The target is a thiol-disulfide isomerase/thioredoxin from Micromonosporaceae, possibly a single domain of the full protein.

Target sequence: MADSVVGEGLDRALLERLGVEPGRVTLLQFSTAFCAPCRAVRRISAEVAALLPEVRHVEVDAESHLDEVRALEIGRTPTLLILDAGGRVTRRATGVPTKPQLIAALAGLLAA

Starting nanobody (VHH) sequence: EVQLVESGGGLVQAGGSLRLSCVASGIILSKGLMAWYRQPPGNERDWVATIVGGEIYYADSVKGRFTVSRDNAKNTLYLQMNSLEPEDTATYYCWDSRYKIWGQGTLVTVSS

Backbone model:
């Protein structure tokens, strides 16, 4: 299953506009209003971030960030990007990941 | 001198069981994420299981056959491996997220 996206680091100005801080692993979530699956991703991501102090959850309103959405090729919400400490996208998931999938991805990233 | 030392590996026939131990020294067993990984011969290291916040998560390939437990009094993390298959042949490692350390590994060989 090709469920990850590996790419170059994102533009630092773009990351700043999205509220992403360098130096930490980030769960970067794109959401819209009135989105039940987005609420599920928010809950799961917040729970995981609470367990792992090296991980931060950042949620972005896609409708307020259309330029960034286009730049990152976000085609649907929810979309969750996992960024390493350098700001590189290591994984992209649409829909609602399971908590075990998220833990597995983060464990591998933190162990590298 | 923080260390993790794995033990309990060996040669076992398919269908058999082994219990691996990961003894922590120089630290109190972490409240952070601890994990078991394995590296099959000639392959990359694969995630096996994670314990974090009192919850335990397993890779799909081992779910139902492997069980993680922790004995805080002995400062030890365990991996009980049942119904072993030749595909489980690997060097098994434990990892601690807070100290970012690996053990040296213990070899498990499952013969058909």
């Amino acid at each position: 299953m090709a469920d990850s996206v590996v790419g170059e680091g994102l533009d630092r100005a773009l990351l700043e506009r999205l509220g992403v801080e360098p130096g930490r692993v980030t769960l970067l979530q794109f959401s819209t209003a009135f989105c039940a699956p987005c609420r599920a991703v928010r809950r799961i991501s917040a729970e995981v971030a609470a367990l792992l102090p090296e991980v931060r959850h950042v949620e972005v309103d896609a409708e307020s960030h259309l330029d960034e959405v286009r730049a990152l090729e976000i085609g649907r919400t929810p979309t969750l990007l996992i960024l390493d400490a350098g700001g590189r996208v290591t994984r992209r998931a649409t829909g609602v990941p399971t908590k075990p999938q998220l833990i597995a991805a983060l464990a591998g990233l933190l162990a590298a | 001198e923080v260390q993790l030392v794995e033990s309990g590996g060996g040669l076992v026939q398919a269908g058999g069981s082994l219990r691996l131990s990961c003894v922590a020294s120089g630290i109190i067993l972490s409240k952070g994420l601890m994990a078991w990984y394995r590296q099959p011969p000639g392959n990359e290291r694969d995630w096996v299981a994670t314990i974090v916040g009192g919850e335990i998560y397993y890779a799909d390939s081992v779910k139902g056959r492997f069980t993680v437990s922790r004995d805080n009094a002995k400062n030890t993390l365990y991996l009980q491996m049942n119904s072993l298959e030749p595909e489980d042949t690997a060097t098994y490692y434990c990892w601690d997220s807070r100290y970012k350390i690996w053990g040296q590994g213990t070899l498990v060989t499952v013969s058909s």

The site comprises the target's helical residues A50, L51, K99, P100, I103, A104, A107, L110 and A111, along with loop residues L52, E54 and A112. Numbering is sequential along each chain, without an antibody scheme. None of these binders has been made or assayed, and all structures and binding effects are predictions. Each round is compared with the baseline, the best design up to that point.

## Round 1: CDR1 and CDR2

With L33→W and G53→K, the nanobody is predicted to bind better. The starting design has no reliable binding mode, but now W33 lies against target L52, E54 and L110 and hydrogen-bonds to E54. Binder K53 rests on target L51 and hydrogen-bonds to the backbone of A50. Both larger side chains combine nonpolar surface with a hydrogen-bond donor, so either may help anchor the complex. The pair becomes the baseline.

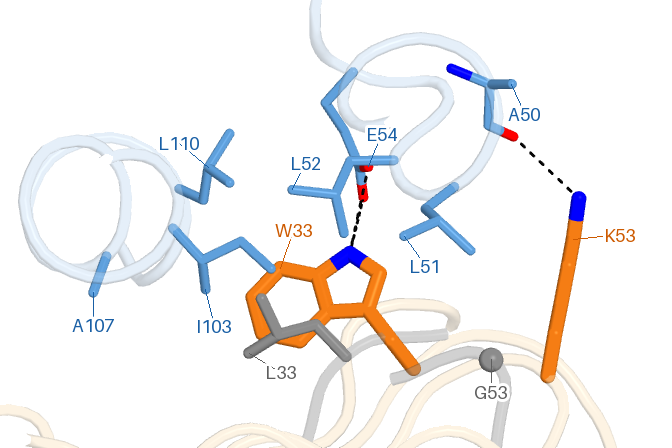
L33→W and G53→K near target A50, L51, L52, E54 and L110, with old side chains gray, new ones orange and target residues blue. These views use one predicted model apiece and draw its polar contacts as dashes; only those that persist from model to model count as bonds in the text.

## Round 2: three CDR2 positions

The combination K53→N, E55→F and Y57→N is predicted to be strongly deleterious, leaving no dependable placement on the target. In the baseline, K53 holds target A50 and L51, E55 grazes L51 and K99, and Y57 covers L51, K99 and I103. The two asparagines probably offer too little reach and nonpolar surface, although the mutations cannot be separated.

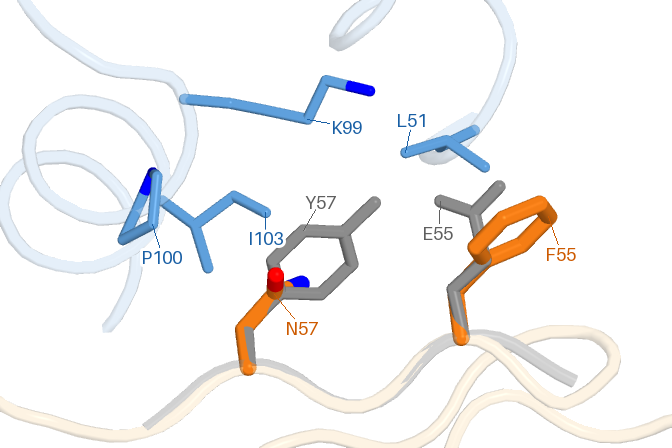
Y57→N and E55→F, overlaid on the baseline pose, near target L51, K99 and I103.

## Round 3: positions 52, 53 and 55

V52→F, K53→W and E55→D together underperform by a wide margin in silico. All three original residues touch target L51, and the variant has no trustworthy pose. Two adjacent aromatic rings may crowd this spot, and tryptophan is unlikely to reproduce the lysine's bond to the target backbone.

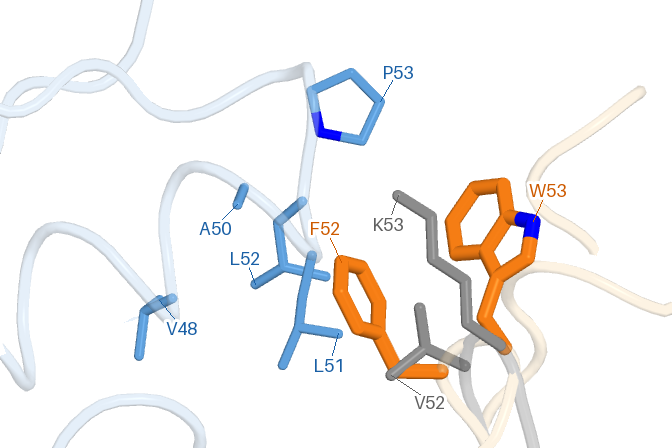
V52→F and K53→W, superposed on the baseline pose, beside target A50, L51 and L52.

## Round 4: positions 52 and 57

The variant carrying V52→I and Y57→W is predicted to bind much worse. Binder V52 and Y57 both lean on target L51, and enlarging them leaves the model unable to place the nanobody reliably. Since both substitutions retain the general chemistry, a poor steric fit is plausible.

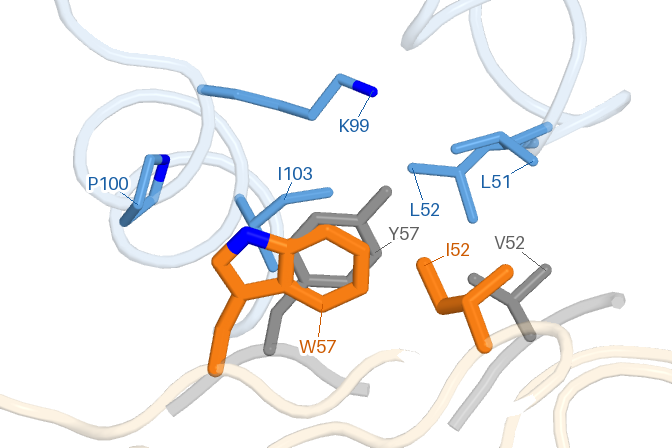
V52→I and Y57→W beside target L51, K99 and I103.

## Round 5: positions 57 and 58

Y57→H with Y58→I makes the nanobody far less likely to bind, by the model, and no convincing complex forms. Histidine is smaller and more polar than the tyrosine that covers target L51, K99 and I103. Binder Y58 makes no consistent contact, so any effect from replacing it is probably indirect.

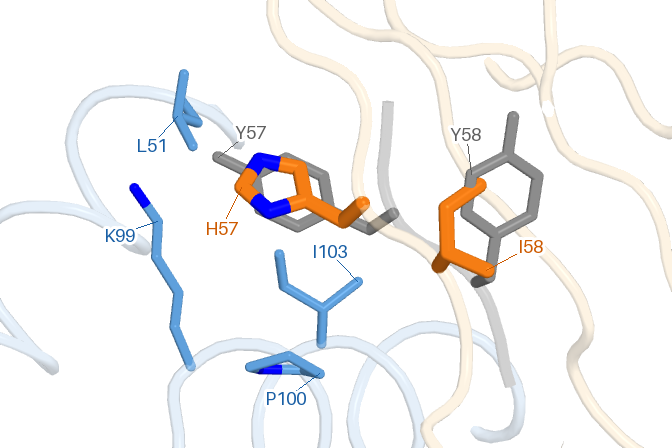
Y57→H and Y58→I with target L51, K99, P100 and I103.

## Round 6: CDR3

Introducing W95→V and K100→A is predicted to be highly damaging. Binder W95 sits against target A111, while binder K100 only brushes target E54. The pose becomes uncertain, perhaps because valine cannot fill the space of the ring, though the lost positive charge may also matter.

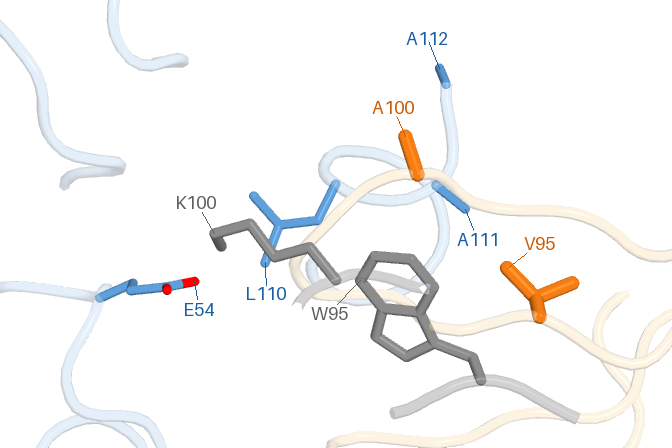
W95→V and K100→A near target E54, L110 and A111.

## Round 7: positions 50, 57 and 58

The triple mutant T50→D, Y57→V and Y58→S greatly underperforms in silico and has no settled binding mode. Binder T50 lightly touches target I103, so aspartate would put a charge beside a hydrophobic side chain. Valine also gives up the broad ring at 57, and serine removes a second ring that has no stable target contact.

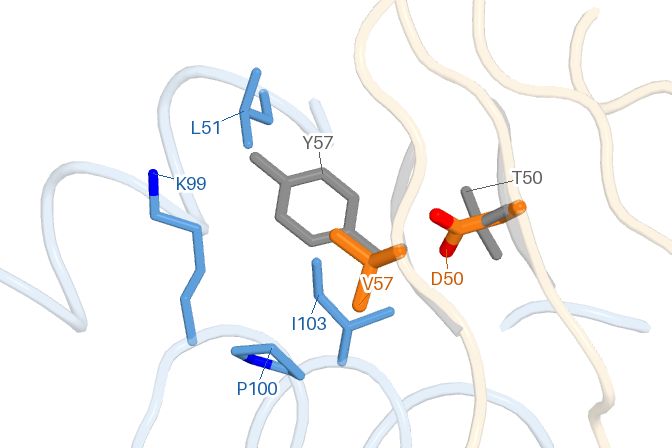
Y57→V and T50→D, placed on the baseline pose, near target L51, K99 and I103.

## Round 8: position 97

S97→L is predicted to be neutral. Serine hardly reaches target E54, whereas leucine lies against both E54 and L110. Binder W33 gains contact with target I103 and binder K100 forms a salt bridge to E54, but W33 loses its hydrogen bond to that glutamate. These changes may offset each other, and the baseline keeps serine.

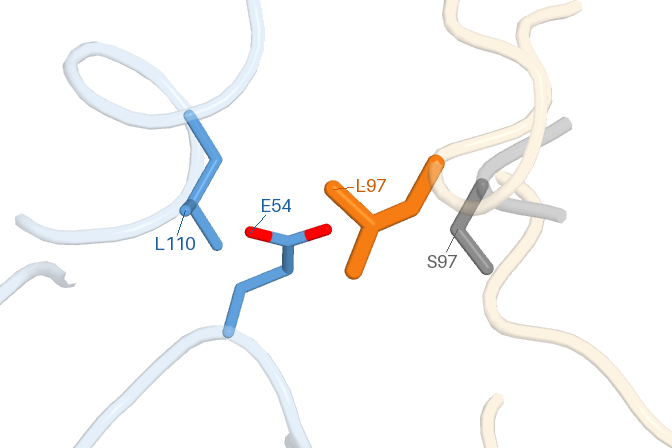
S97→L next to target E54 and L110.

## Round 9: positions 33 and 52

Pairing W33→Q with V52→Y gives a nanobody predicted to bind far worse, with no reliable pose. Glutamine can donate a hydrogen bond but lacks the indole surface that spans target L52, E54 and L110. Tyrosine, meanwhile, may be too large for the valine's place against target L51.

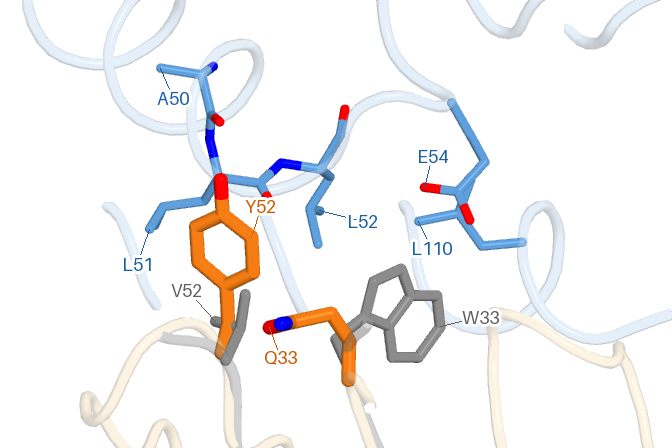
W33→Q and V52→Y, overlaid on the baseline pose, near target L51, L52, E54 and L110.

## Round 10: position 57

Y57→F is predicted to be beneficial. Phenylalanine keeps the contacts with target L51, K99 and I103 and adds one with P100. Only a hydroxyl is removed, which suggests that this patch, including the aliphatic part of the lysine, prefers a wholly nonpolar ring. F57 joins the baseline.

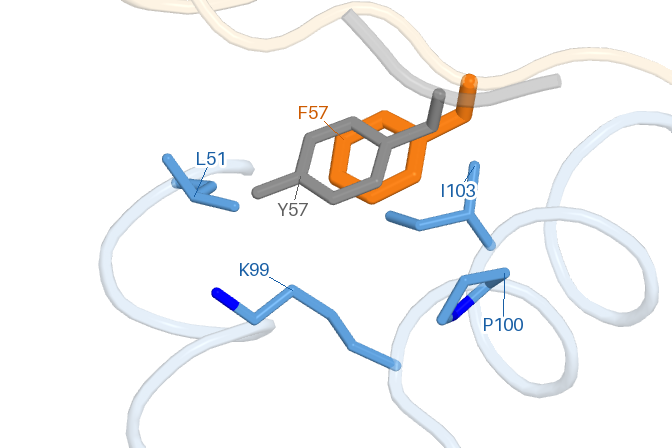
Y57→F against target L51, K99, P100 and I103.

## Round 11: positions 33 and 50

By the model, a variant with W33→F and T50→V is much less likely to bind, and its placement is uncertain. Phenylalanine offers less surface to target L52 and L110 and cannot hydrogen-bond to E54. Valine resembles the threonine near target I103 but lacks its hydroxyl. Either loss could be responsible.

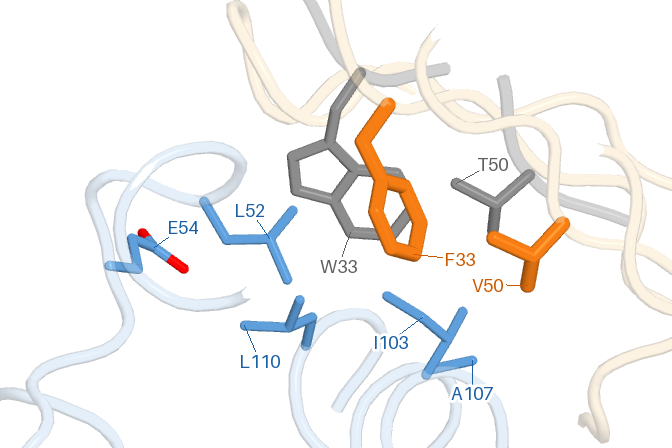
W33→F and T50→V near target L52, E54, I103 and L110.

## Round 12: position 97

S97→R is predicted to be strongly deleterious. Unlike serine, arginine lies against target E54 and L110 and forms a salt bridge with E54. Binder W33 gains contact with target A107 and loses its hydrogen bond to E54. That bond is also lost with the neutral leucine, so the contacts do not explain the drop. The cost of partly burying a long, charged side chain is one possibility.

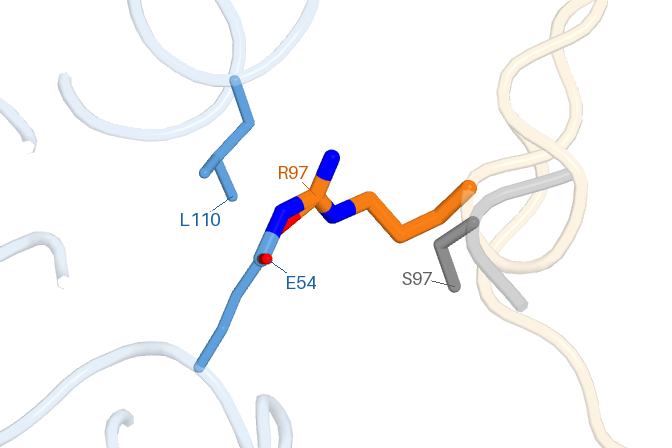
S97→R next to target E54 and L110.

## Round 13: position 95

The mutation W95→F is predicted to be tolerated, without a gain. Either ring sits against target A111, suggesting that a smaller aromatic suffices for this contact. The baseline retains tryptophan.

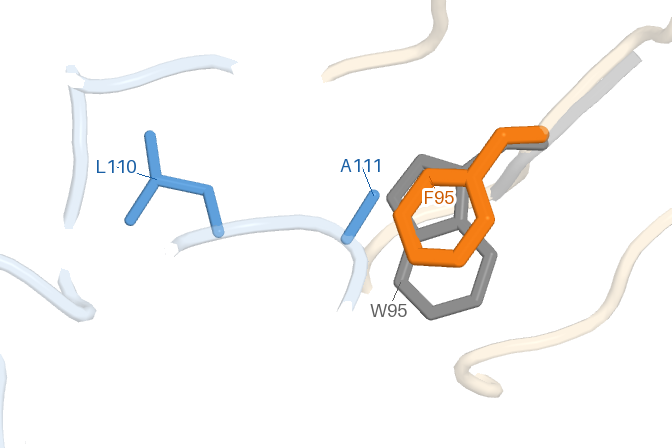
W95→F beside target L110 and A111.

## Round 14: position 98

With R98→S, the nanobody is predicted to bind about as well as before. Neither side chain engages the target consistently, which probably accounts for the lack of effect. The mutation is not kept.

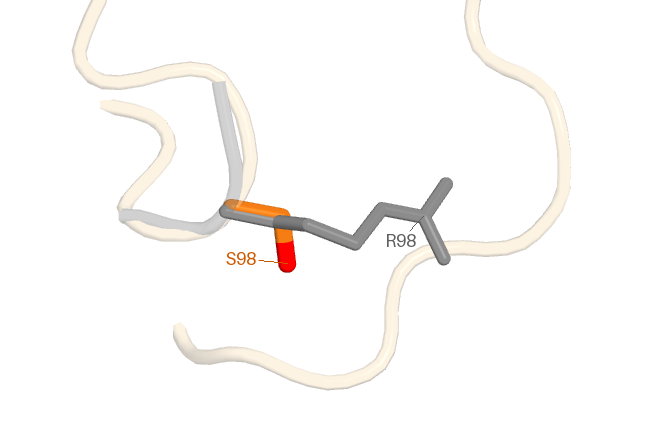
R98→S, with no target residue close enough to be drawn.

## Round 15: positions 50, 57 and 97

T50→S, F57→D and S97→I are jointly predicted to be severely damaging, and no dependable pose remains. The original residues at 50 and 97 only skim target I103 and E54, respectively. The likeliest cause is therefore the aspartate, which replaces the ring covering target L51, K99, P100 and I103 with a short, charged group.

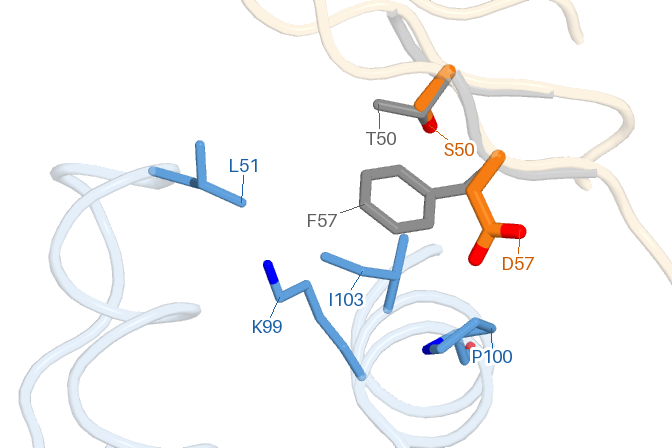
F57→D and T50→S, superposed on the baseline pose, near target L51, K99, P100 and I103.

## Round 16: positions 50, 55 and 100

A variant combining T50→V, E55→D and K100→R underperforms badly in silico and cannot be placed with confidence. In the current baseline, binder E55 forms a salt bridge with target K99, which the shorter aspartate may fail to reach. Binder T50 and K100 make only glancing contacts with target I103 and E54, respectively.

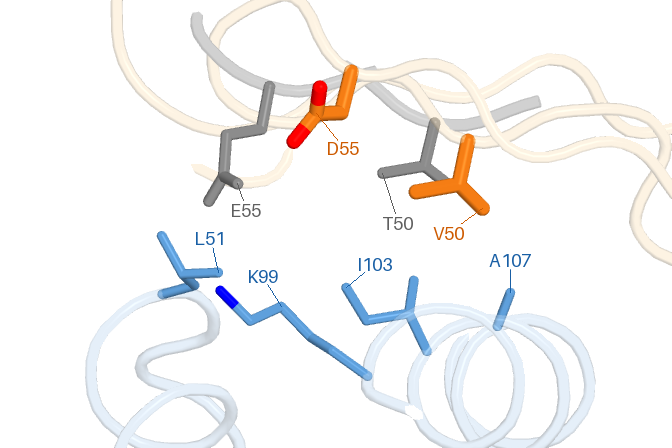
T50→V and E55→D near target L51, K99 and I103.

## Round 17: CDR1 and CDR3

The set K31→D, S97→L and K100→R is predicted to be advantageous. Binder L97 lies against target E54 and L110, where serine only grazed E54, and R100 adds a light touch on L110 to the lysine's faint contact with E54. Position 31 has no stable target contact before or after. Binder W33 loses its hydrogen bond to E54 but gains packing against target I103 and A107.

S97→L was neutral alone on an earlier baseline, so no single mutation can be credited. The result also suggests that the drop in round 16 owes more to T50→V or E55→D than to K100→R. All three mutations are carried forward.

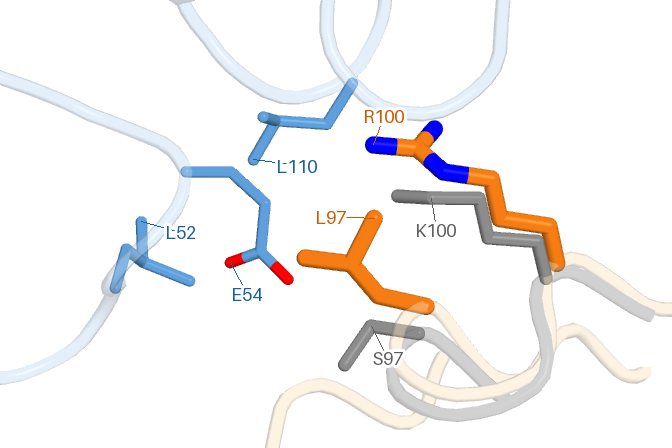
S97→L and K100→R near target L52, E54 and L110.

## Round 18: position 34

M34→L outperforms the baseline in silico. Neither residue contacts the target consistently, but the interface shifts elsewhere. Binder W95 exchanges packing against target L110 for a hydrogen bond to its backbone, and binder R100 gains a hydrogen bond to the backbone of target A112. Position 34 usually points into the nanobody core, so leucine may act by adjusting how CDR3 is supported. The mutation is kept.

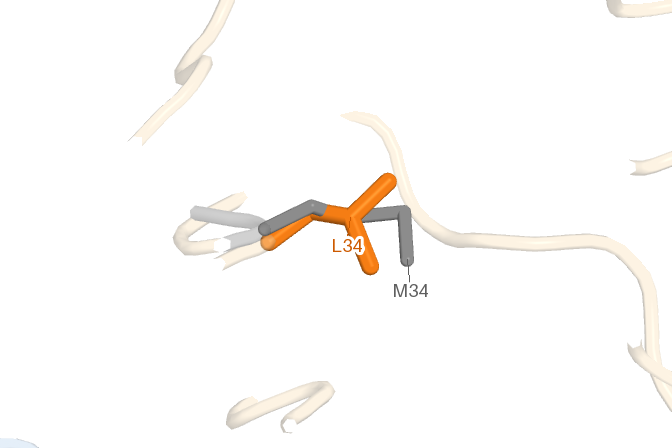
M34→L, with no target residue near enough to be shown.

## Final design and preferences of the site

The best design carries K31→D, L33→W, M34→L, G53→K, Y57→F, S97→L and K100→R. It is predicted to bind far better than the starting nanobody, with a confidently modelled interface.

Final sequence: EVQLVESGGGLVQAGGSLRLSCVASGIILSDGWLAWYRQPPGNERDWVATIVKGEIFYADSVKGRFTVSRDNAKNTLYLQMNSLEPEDTATYYCWDLRYRIWGQGTLVTVSS

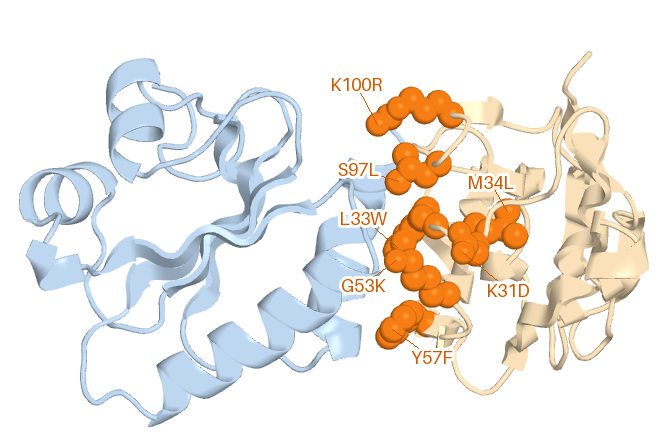
The final complex, with the target pale blue, the binder pale orange and side chains that differ from the start as orange spheres.

The predictions favor aromatic cover over the target's hydrophobic helical surface. Binder W33 spans target L52, I103, A107 and L110, while F57 covers L51, K99, P100 and I103 and is preferred to tyrosine. Position 95 accepts tryptophan or phenylalanine against target A111, although only tryptophan has a side-chain hydrogen-bond donor. Compact aliphatic residues fill in, with binder V52 on target L51 and binder L97 on target E54 and L110. The unmutated framework also takes part: W47 meets target I103, A104 and A107, and Y37 and W102 meet A111.

The favored polar contacts come from long or large side chains and mostly involve the target backbone. Binder K53 bonds to target A50, Y37 to A107, W95 to L110 and R100 to A112, while binder E55 pairs with target K99. Away from the interface, leucine is preferred to methionine at binder position 34.

The predictions argue against arginine at binder position 97, despite its salt bridge. They also discourage replacing W33, enlarging V52, altering T50, K53 or E55, and putting small or polar residues at 57, although these cautions rest on variants with several mutations at once.